How does a small binder hold a surface where oily side chains lie among positive charges? That was the problem posed by this site on a TfoX N-terminal domain-containing protein from Actinomycetes. Its strands and loops presented methionines and aromatic rings, which tend to shelter from water, alongside arginines, which need water or a polar partner.

The target sequence: MAKRHDALAERLRTLLAGRDVREVNMFGGLSFMVDNRMLVAARRDGDLLVRIDPSRHDELLQHPGARDSIMGADRPMGPGWITVSGLHLETAEELAFWTQIGLDHHSA

The starting binder, a nanobody: QLQLVESGGGLVQAGGSLRLSCTASGSVYAEGWFRQGPGKEREFVAYIYVGDGSTYYADSVKGRFTISRDNAKNTLYLQMNSLKSEDTAVYYCAAIDESDPSLLVWGKGTRVTVSS

Co-folded model of the target and the binder:
């Protein structure tokens, strides 16, 4: 829903404050980019898209609310892309966990 | 390396129309147009998903601009109608590269000037 999307986007802005991050409306929602690479995206449906280390995909998929990611309506993104239900991102700790996963992959 | 080449920019009178093109050198997941007006930050205009053809538009251009893609020619289009002076900008093509989907690749831009 638009309400959860807007709230998630604002929470990400706060969490990423002070970093050289650019917002781009591209990866199914509002993407937070570093050096033209997607870190995380607040999806239009209120879920979070996260770029992760593909070697951790099966491990991270075990977390509550995590699922494989689809680009658009029908293009599987494969290992290294996880979508997390907004219902499992309600606490600051939950959102920070997933955001840090994206930051860790970006830095690697 | 994915490359994007824009064309079709130019000078047009307010109320007029212009069509931009962008040809990609490789496969993309999604492709779109962004623009940067004088003294402004780059802003989203429109994008399209290559697979299902779903489109998304900034509110400022809805009803006036149409994004489309010829997948056989690997070419993205932006049909701009009812142009206004505030549409004056450098228009950039951008794409999500299938070979590295975290990467957003940018073209060098094509200049559009709308005169009153």
């Amino acid at each position: 829903m638009a309400k959860r999307h807007d709230a998630l986007a604002e929470r990400l802005r706060t969490l990423l404050a002070g970093r050289d991050v650019r917002e781009v409306n591209m990866f199914g929602g509002l993407s937070f980019m570093v050096d033209n690479r997607m870190l995380v995206a607040a999806r239009r449906d209120g879920d979070l898209l996260v770029r992760i280390d593909p070697s951790r995909h099966d491990e991270l998929l075990q977390h509550p609310g995590a699922r494989d990611s689809i680009m658009g309506a029908d293009r599987p993104m494969g290992p290294g892309w996880i979508t997390v239900s907004g219902l499992h991102l309600e606490t600051a700790e939950e959102l920070a966990f997933w955001t840090q996963i994206g930051l860790d992959h970006h830095s690697a | 390396q994915l490359q994007l080449v824009e064309s079709g920019g130019g000078l047009v009178q307010a109320g007029g129309s212009l069509r931009l093109s962008c040809t990609a050198s490789g496969s993309v997941y999604a492709e779109g147009w962004f623009r940067q007006g004088p003294g402004k930050e780059r802003e989203f205009v429109a994008y399209i998903y290559v697979g299902d053809g779903s489109t998304y538009y900034a509110d400022s251009v809805k009803g006036r601009f149409t994004i489309s893609r010829d997948n056989a020619k690997n070419t993205l289009y932006l049909q701009m109608n009812s142009l206004k002076s505030e549409d004056t900008a450098v228009y950039y093509c951008a794409a999500i590269d299938e070979s590295d989907p975290s990467l957003l690749v940018w073209g060098k831009g094509t200049r559009v000037t709308v005169s009153s």

None of these nanobodies was ever made or assayed, so every structure and outcome is a prediction. Residues are numbered sequentially along each chain, without an antibody numbering scheme. In each round, a script edited the best design so far, the incumbent, and the result was compared with it.

Round one changed S to D at position 102, in the binder's CDR3 loop, and the modelled interaction got stronger. The serine had hydrogen-bonded to target R37, rested against R51 and W81, and paired its backbone with that of M38. Aspartate preserved the packing and backbone pairing while forming salt bridges with R37 and R51. A negative charge between arginines was the likely benefit, and D102 was carried forward.

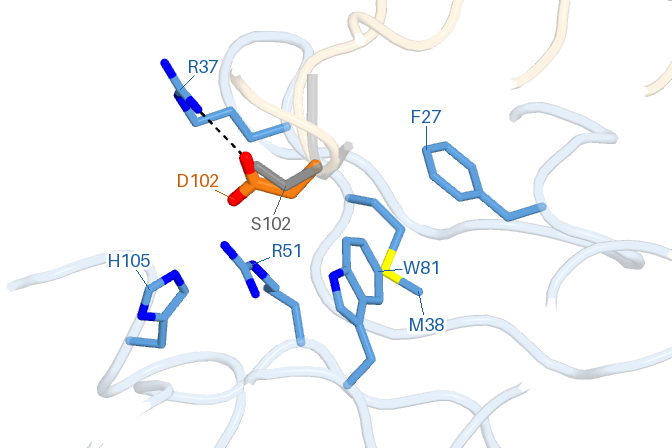
S to D at position 102, with the old side chain gray, the new one orange, and target residues, including R37, M38, R51 and W81, blue. In every panel, a dashed line is a polar contact in that particular model; the discussion ignores those that don't recur across predictions.

Round two tried L to F at position 104, further along CDR3. The modelled interaction became much weaker. Both side chains lay against target V24, M26 and M33, and both designs had a backbone hydrogen bond to N36. The contacts alone did not explain the loss, though a rigid ring may have fitted this patch less comfortably than leucine.

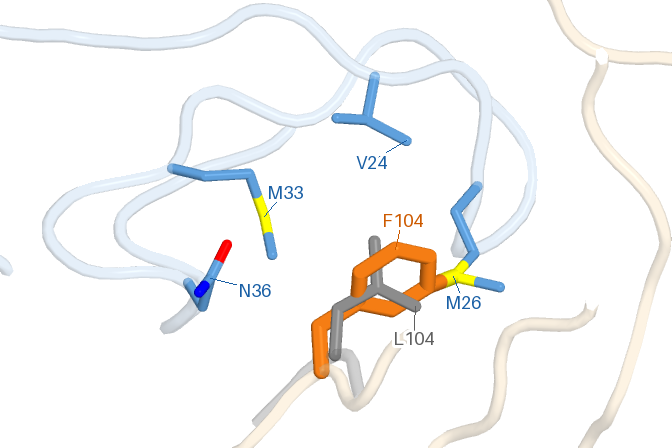
L to F at position 104, beside target V24, M26, M33 and N36.

Round three combined Y to I at position 29, in CDR1, with E to Y at position 98, in CDR3. Together they strengthened the modelled interaction, and both joined the incumbent. Isoleucine kept the old tyrosine's contact with target R75 but left M71. At position 98, a salt bridge to R75 gave way to a glancing touch. Those losses offered no obvious reason for a gain, and neither replacement could be credited alone.

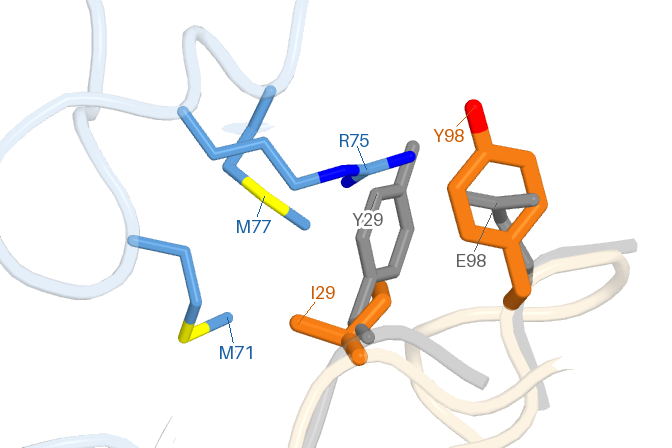
Y to I at position 29 and E to Y at position 98, with target M71, R75 and M77.

In round four, Y to L at position 47, just before CDR2, left the modelled interaction far weaker. Leucine still lay against target M26, but it could not supply the tyrosine's hydrogen bond to R44. This position seemed to call for both a nonpolar surface and a polar tip.

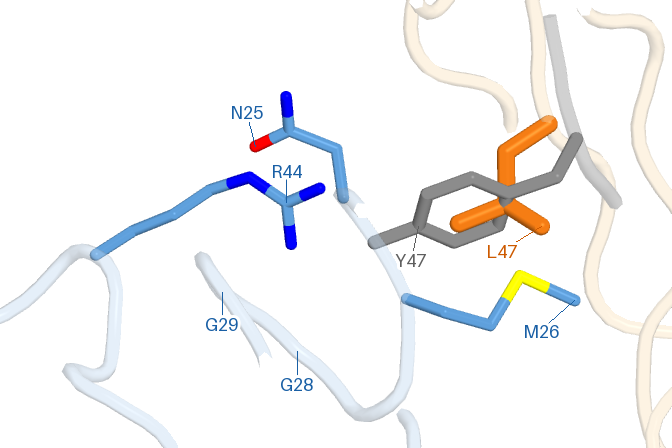
Y to L at position 47, near target N25, M26 and R44.

Round five tried Y to V at position 47, and the predicted interaction weakened. Valine also kept target M26 and lost the bond to R44, while binder Y49 slipped off target G72. The missing hydroxyl was again a plausible cause, although the contacts did not establish why valine cost less than leucine.

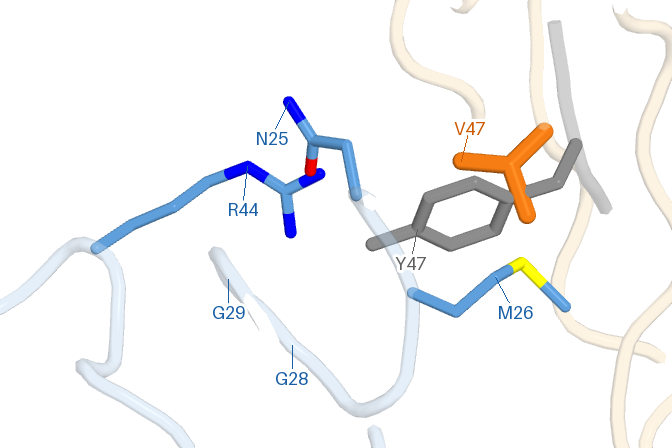
Y to V at position 47, near target N25, M26 and R44.

With P to I at position 101, round six produced a weaker modelled interaction. In the middle of CDR3, proline had leaned on target M77 and W81, and isoleucine did the same. Binder I96 even gained contact with target M71. Nothing in these contacts accounted for the decline, but extra hydrophobic bulk had evidently not helped.

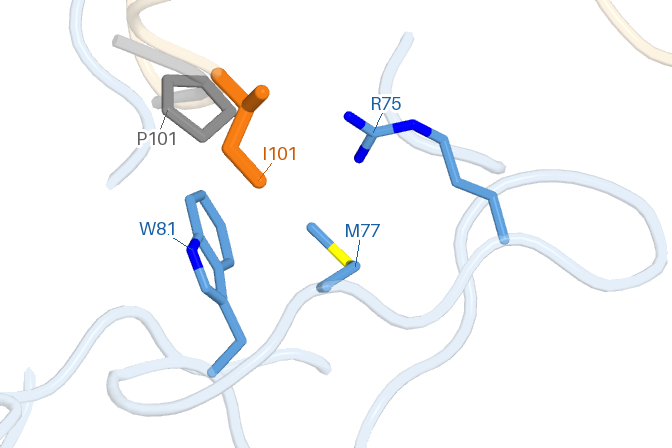
P to I at position 101, with target R75, M77 and W81.

Round seven paired E to M at position 31 with D to P at position 102, and the modelled interaction got weaker. The CDR1 glutamate had grazed target M26, whereas methionine found no steady partner. Proline kept the backbone bond to target M38 but surrendered the salt bridges to R37 and R51. The binder also shifted: its D100 reached target R51 and H105, while its Y47 lost the bond to R44. This round alone could not separate the replacements.

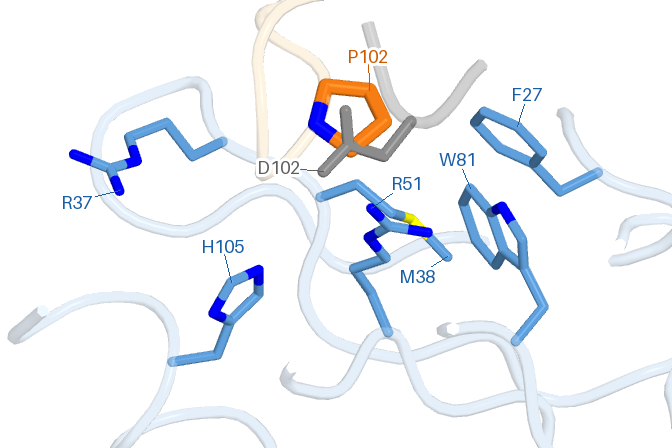
D to P at position 102, among target R37, M38, R51, W81 and H105.

Next came D to G at position 100, in round eight, which weakened the modelled interaction sharply. The aspartate had formed a salt bridge with target R37. With glycine, the binder could not be placed reliably, so there were no new contacts to interpret. Lost charge and a more flexible CDR3 were both reasonable suspects.

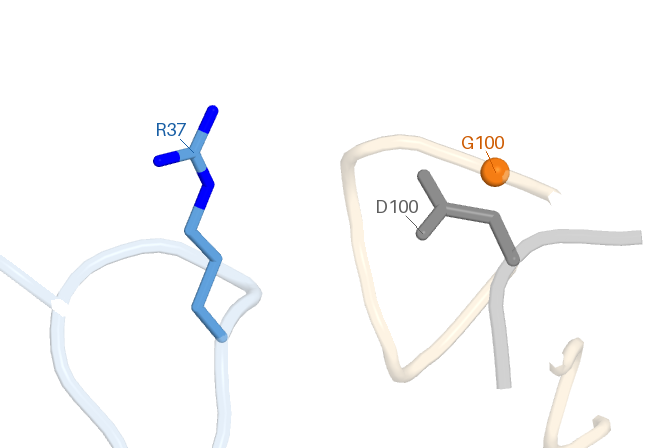
D to G at position 100, next to target R37.

Round nine joined E to F at position 31 to Y to L at position 47. The computed interaction came out much weaker. Phenylalanine only brushed target M26, as glutamate had, and leucine again lacked the hydrogen bond to R44. Leucine alone had already caused a large loss, and the added ring did not rescue it.

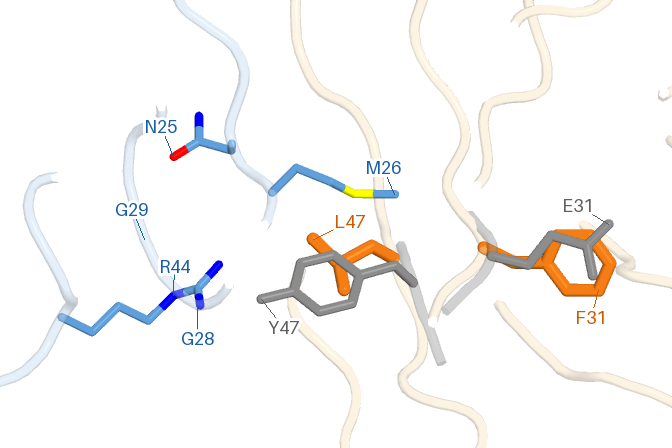
E to F at position 31 and Y to L at position 47, with target M26 and R44.

In round ten, the replacements were Y to W at position 98 and L to N at position 103, and the modelled interaction grew far weaker. Previously, the tyrosine had skimmed target R75 and the leucine had rested along N36 and R37. Afterwards, no dependable binding arrangement emerged. Losing leucine's packing may have mattered, but so may the bulk of tryptophan.

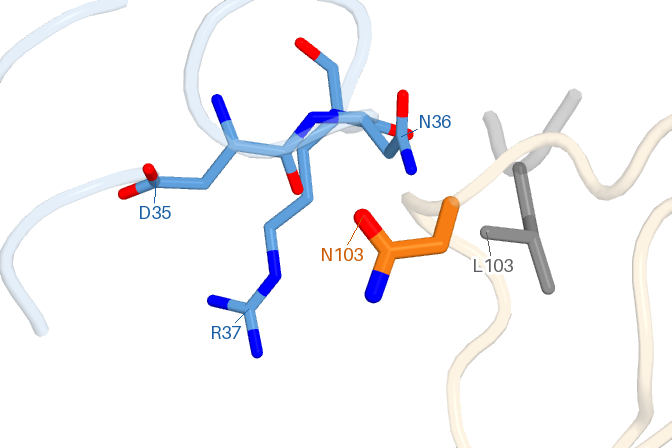
L to N at position 103, beside target D35, N36 and R37.

Round eleven made D to P at position 102 on its own, giving a much weaker modelled interaction. Proline packed against target M38, R51 and W81 and retained the backbone bond, but the salt bridges vanished. Binder D100 picked up target R51, while binder I29, Y47 and Y49 lost contacts with target R75, R44 and G72, respectively. This supported the value of a carboxylate at 102. The milder loss in round seven suggested that methionine at 31 had cushioned the change, for reasons that were unclear.

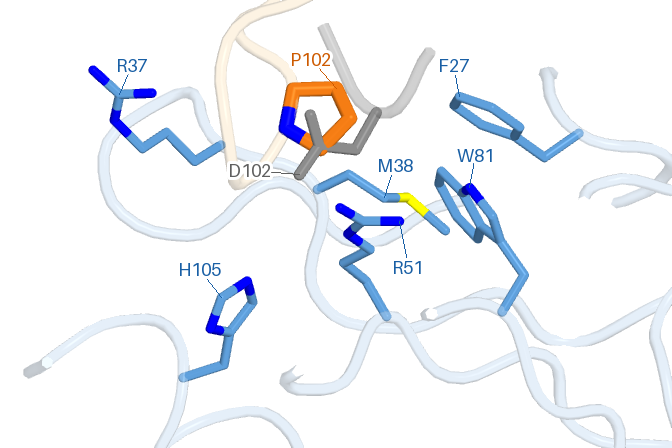
D to P at position 102, with target R37, M38, R51 and W81.

Y to S at position 49, in CDR2, made the modelled interaction weaker in round twelve. Tyrosine had reached the backbone of target G28 with a hydrogen bond while lying against M71 and G72. Serine scarcely reached G72, and binder Y47 also lost its bond to target R44. Apparently a hydroxyl needed the ring's length to span these target loops.

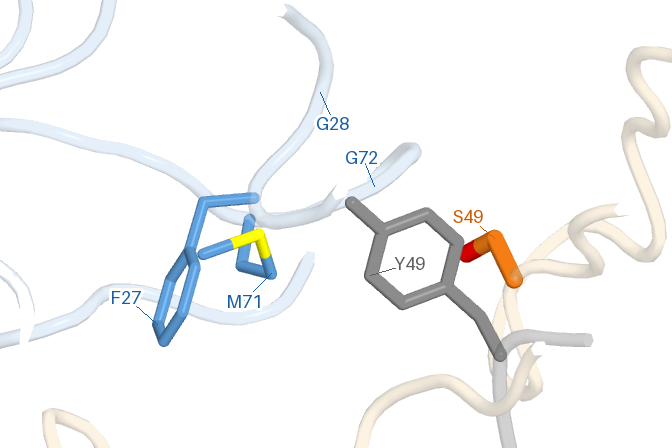
Y to S at position 49, with target F27, G28, M71 and G72.

Round thirteen changed D to N at position 52, also in CDR2, and the modelled interaction held about steady. Aspartate had packed against target A73 and bonded to its backbone, but sat near the negative D74. Asparagine exchanged those contacts for packing against D74. Relief from repulsion may have offset the lost bond. The incumbent kept its aspartate.

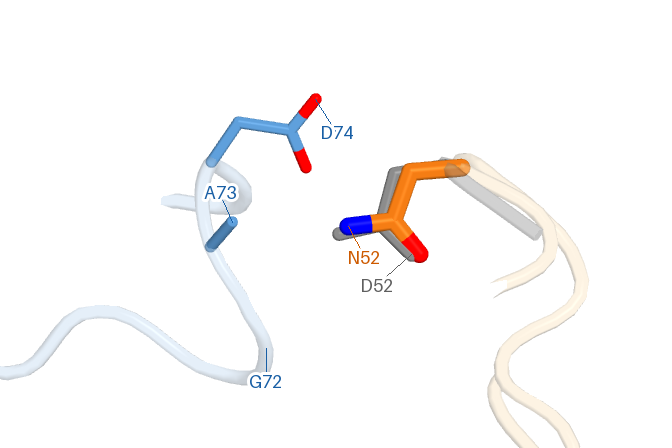
D to N at position 52, alongside target G72, A73 and D74.

After Y to F at position 98, in round fourteen, the predicted interaction was essentially unchanged. Either ring made only marginal contact with target R75, so the hydroxyl appeared to contribute little. Tyrosine stayed.

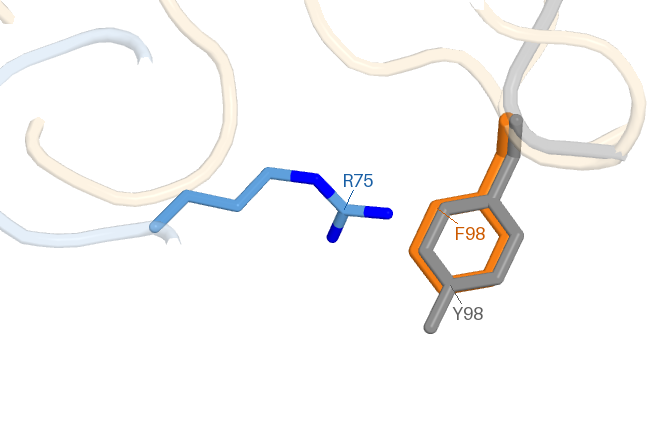
Y to F at position 98, near target R75.

Round fifteen introduced I to W at position 96, early in CDR3, and the modelled interaction weakened greatly. Isoleucine had sat against target M26 and F27. Tryptophan kept F27, left M26, and reached M33 and M38. Around it, binder A30, Y47 and Y49 gained contacts with target F27, while binder W106 lost V24. The large indole probably forced a rearrangement of a patch that had suited isoleucine.

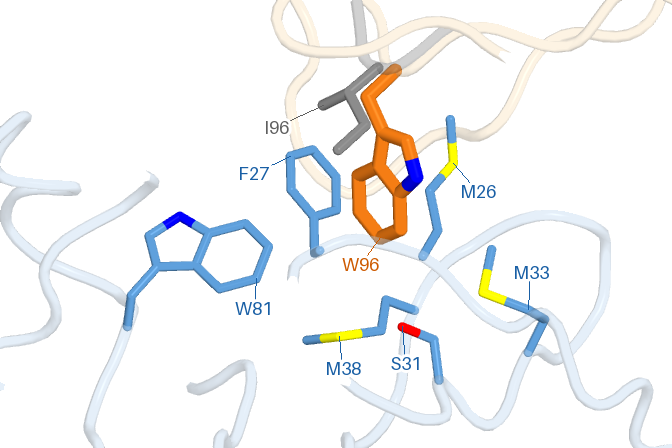
I to W at position 96, among target M26, F27, M33 and M38.

For round sixteen, the replacement was Y to F at position 56, just beyond CDR2, and the modelled interaction stayed about level. Phenylalanine settled against target R44, which tyrosine had touched only lightly in this comparison. Neither the closer packing nor the hydroxyl seemed decisive, and the incumbent stood.

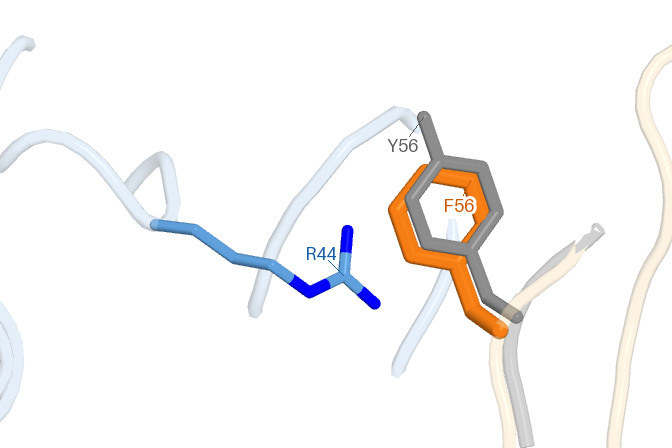
Y to F at position 56, beside target R44.

Round seventeen tried A to V at position 94, at the base of CDR3. The result was a weaker modelled interaction. Valine pressed against target M26, which alanine had hardly reached, and binder Y98 gained a backbone hydrogen bond to target R75. However, binder W106 came away from target V24. The added volume may have disturbed neighbouring packing.

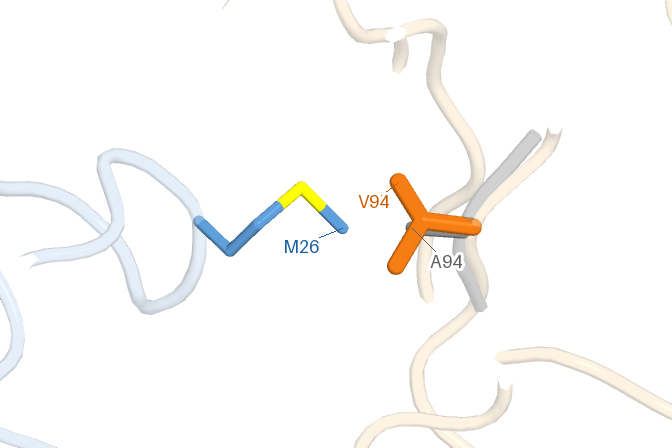
A to V at position 94, next to target M26.

In round eighteen, P to S at position 101 made the modelled interaction stronger. Proline's packing against target M77 and W81 was exchanged for a hydrogen bond to W81. Given the earlier loss with isoleucine, a small polar residue seemed to suit this spot better than a hydrophobic one. S101 entered the incumbent.

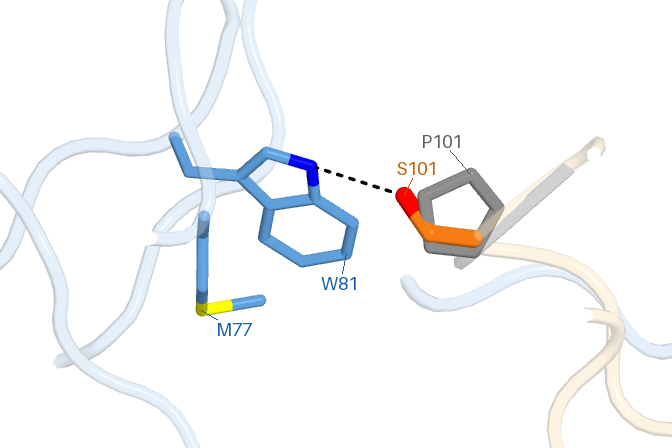
P to S at position 101, with target M77 and W81.

Round nineteen combined Y to F at position 56 with D to F at position 102, and the modelled interaction became far weaker. In the incumbent, the tyrosine lay against target R44 and the aspartate bridged R37 and R51. The variant had no trustworthy placement on the target. Because the change at 56 had been neutral in an earlier design, suspicion fell mainly on putting a bulky, uncharged ring between the arginines.

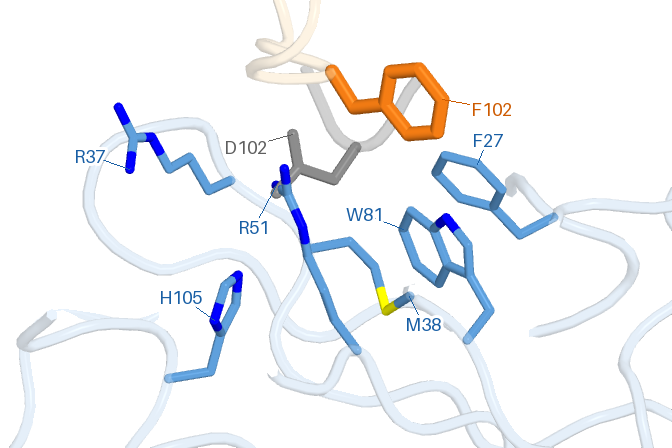
D to F at position 102, among target R37, M38, R51 and W81.

The best design overall was therefore the incumbent from round eighteen, carrying I29, Y98, S101 and D102. Its modelled interaction was much stronger than that of the starting nanobody, and its interface was predicted with confidence.

Its sequence: QLQLVESGGGLVQAGGSLRLSCTASGSVIAEGWFRQGPGKEREFVAYIYVGDGSTYYADSVKGRFTISRDNAKNTLYLQMNSLKSEDTAVYYCAAIDYSDSDLLVWGKGTRVTVSS

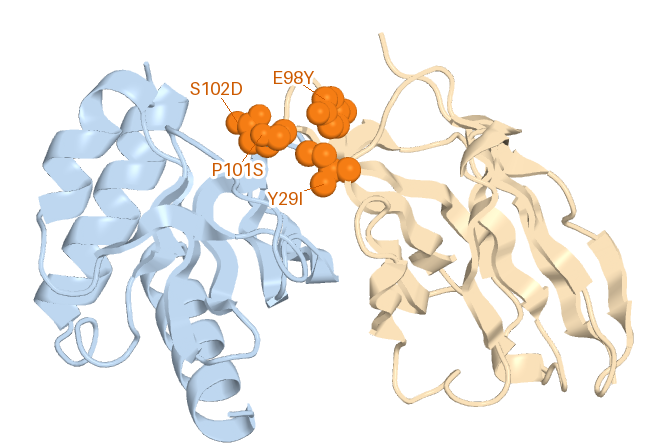
The final complex, with the target pale blue, the binder pale orange, and the side chains that differ from the start as orange spheres.

So what did this target want from a binder? At its basic patch, the predictions favored acidic residues in CDR3: D100 facing target R37, and D102 bridging R37 and R51 while pairing its backbone with M38. Between them, they favored a small hydrogen-bonding residue at 101, facing target W81.

On the target's hydrophobic surface of V24, M26, F27 and M33, they favored modest aliphatic side chains, namely binder I96 and L104, with a small alanine at 94. Binder F34, L103 and W106 also lined the interface, though none was varied alone. Tyrosines were preferred at 47 and 49, where they combined packing with hydrogen bonds to target R44 and the G28 backbone. Binder I29 and Y98 were favored as a pair, and positions 52, 56 and 98 tolerated conservative replacements.

The predictions argued against removing the CDR3 charges at 100 and 102, shortening the tyrosines at 47 and 49, or enlarging the side chains at 94, 96 and 104. On this surface, extra bulk could make new contacts and still weaken the modelled interaction.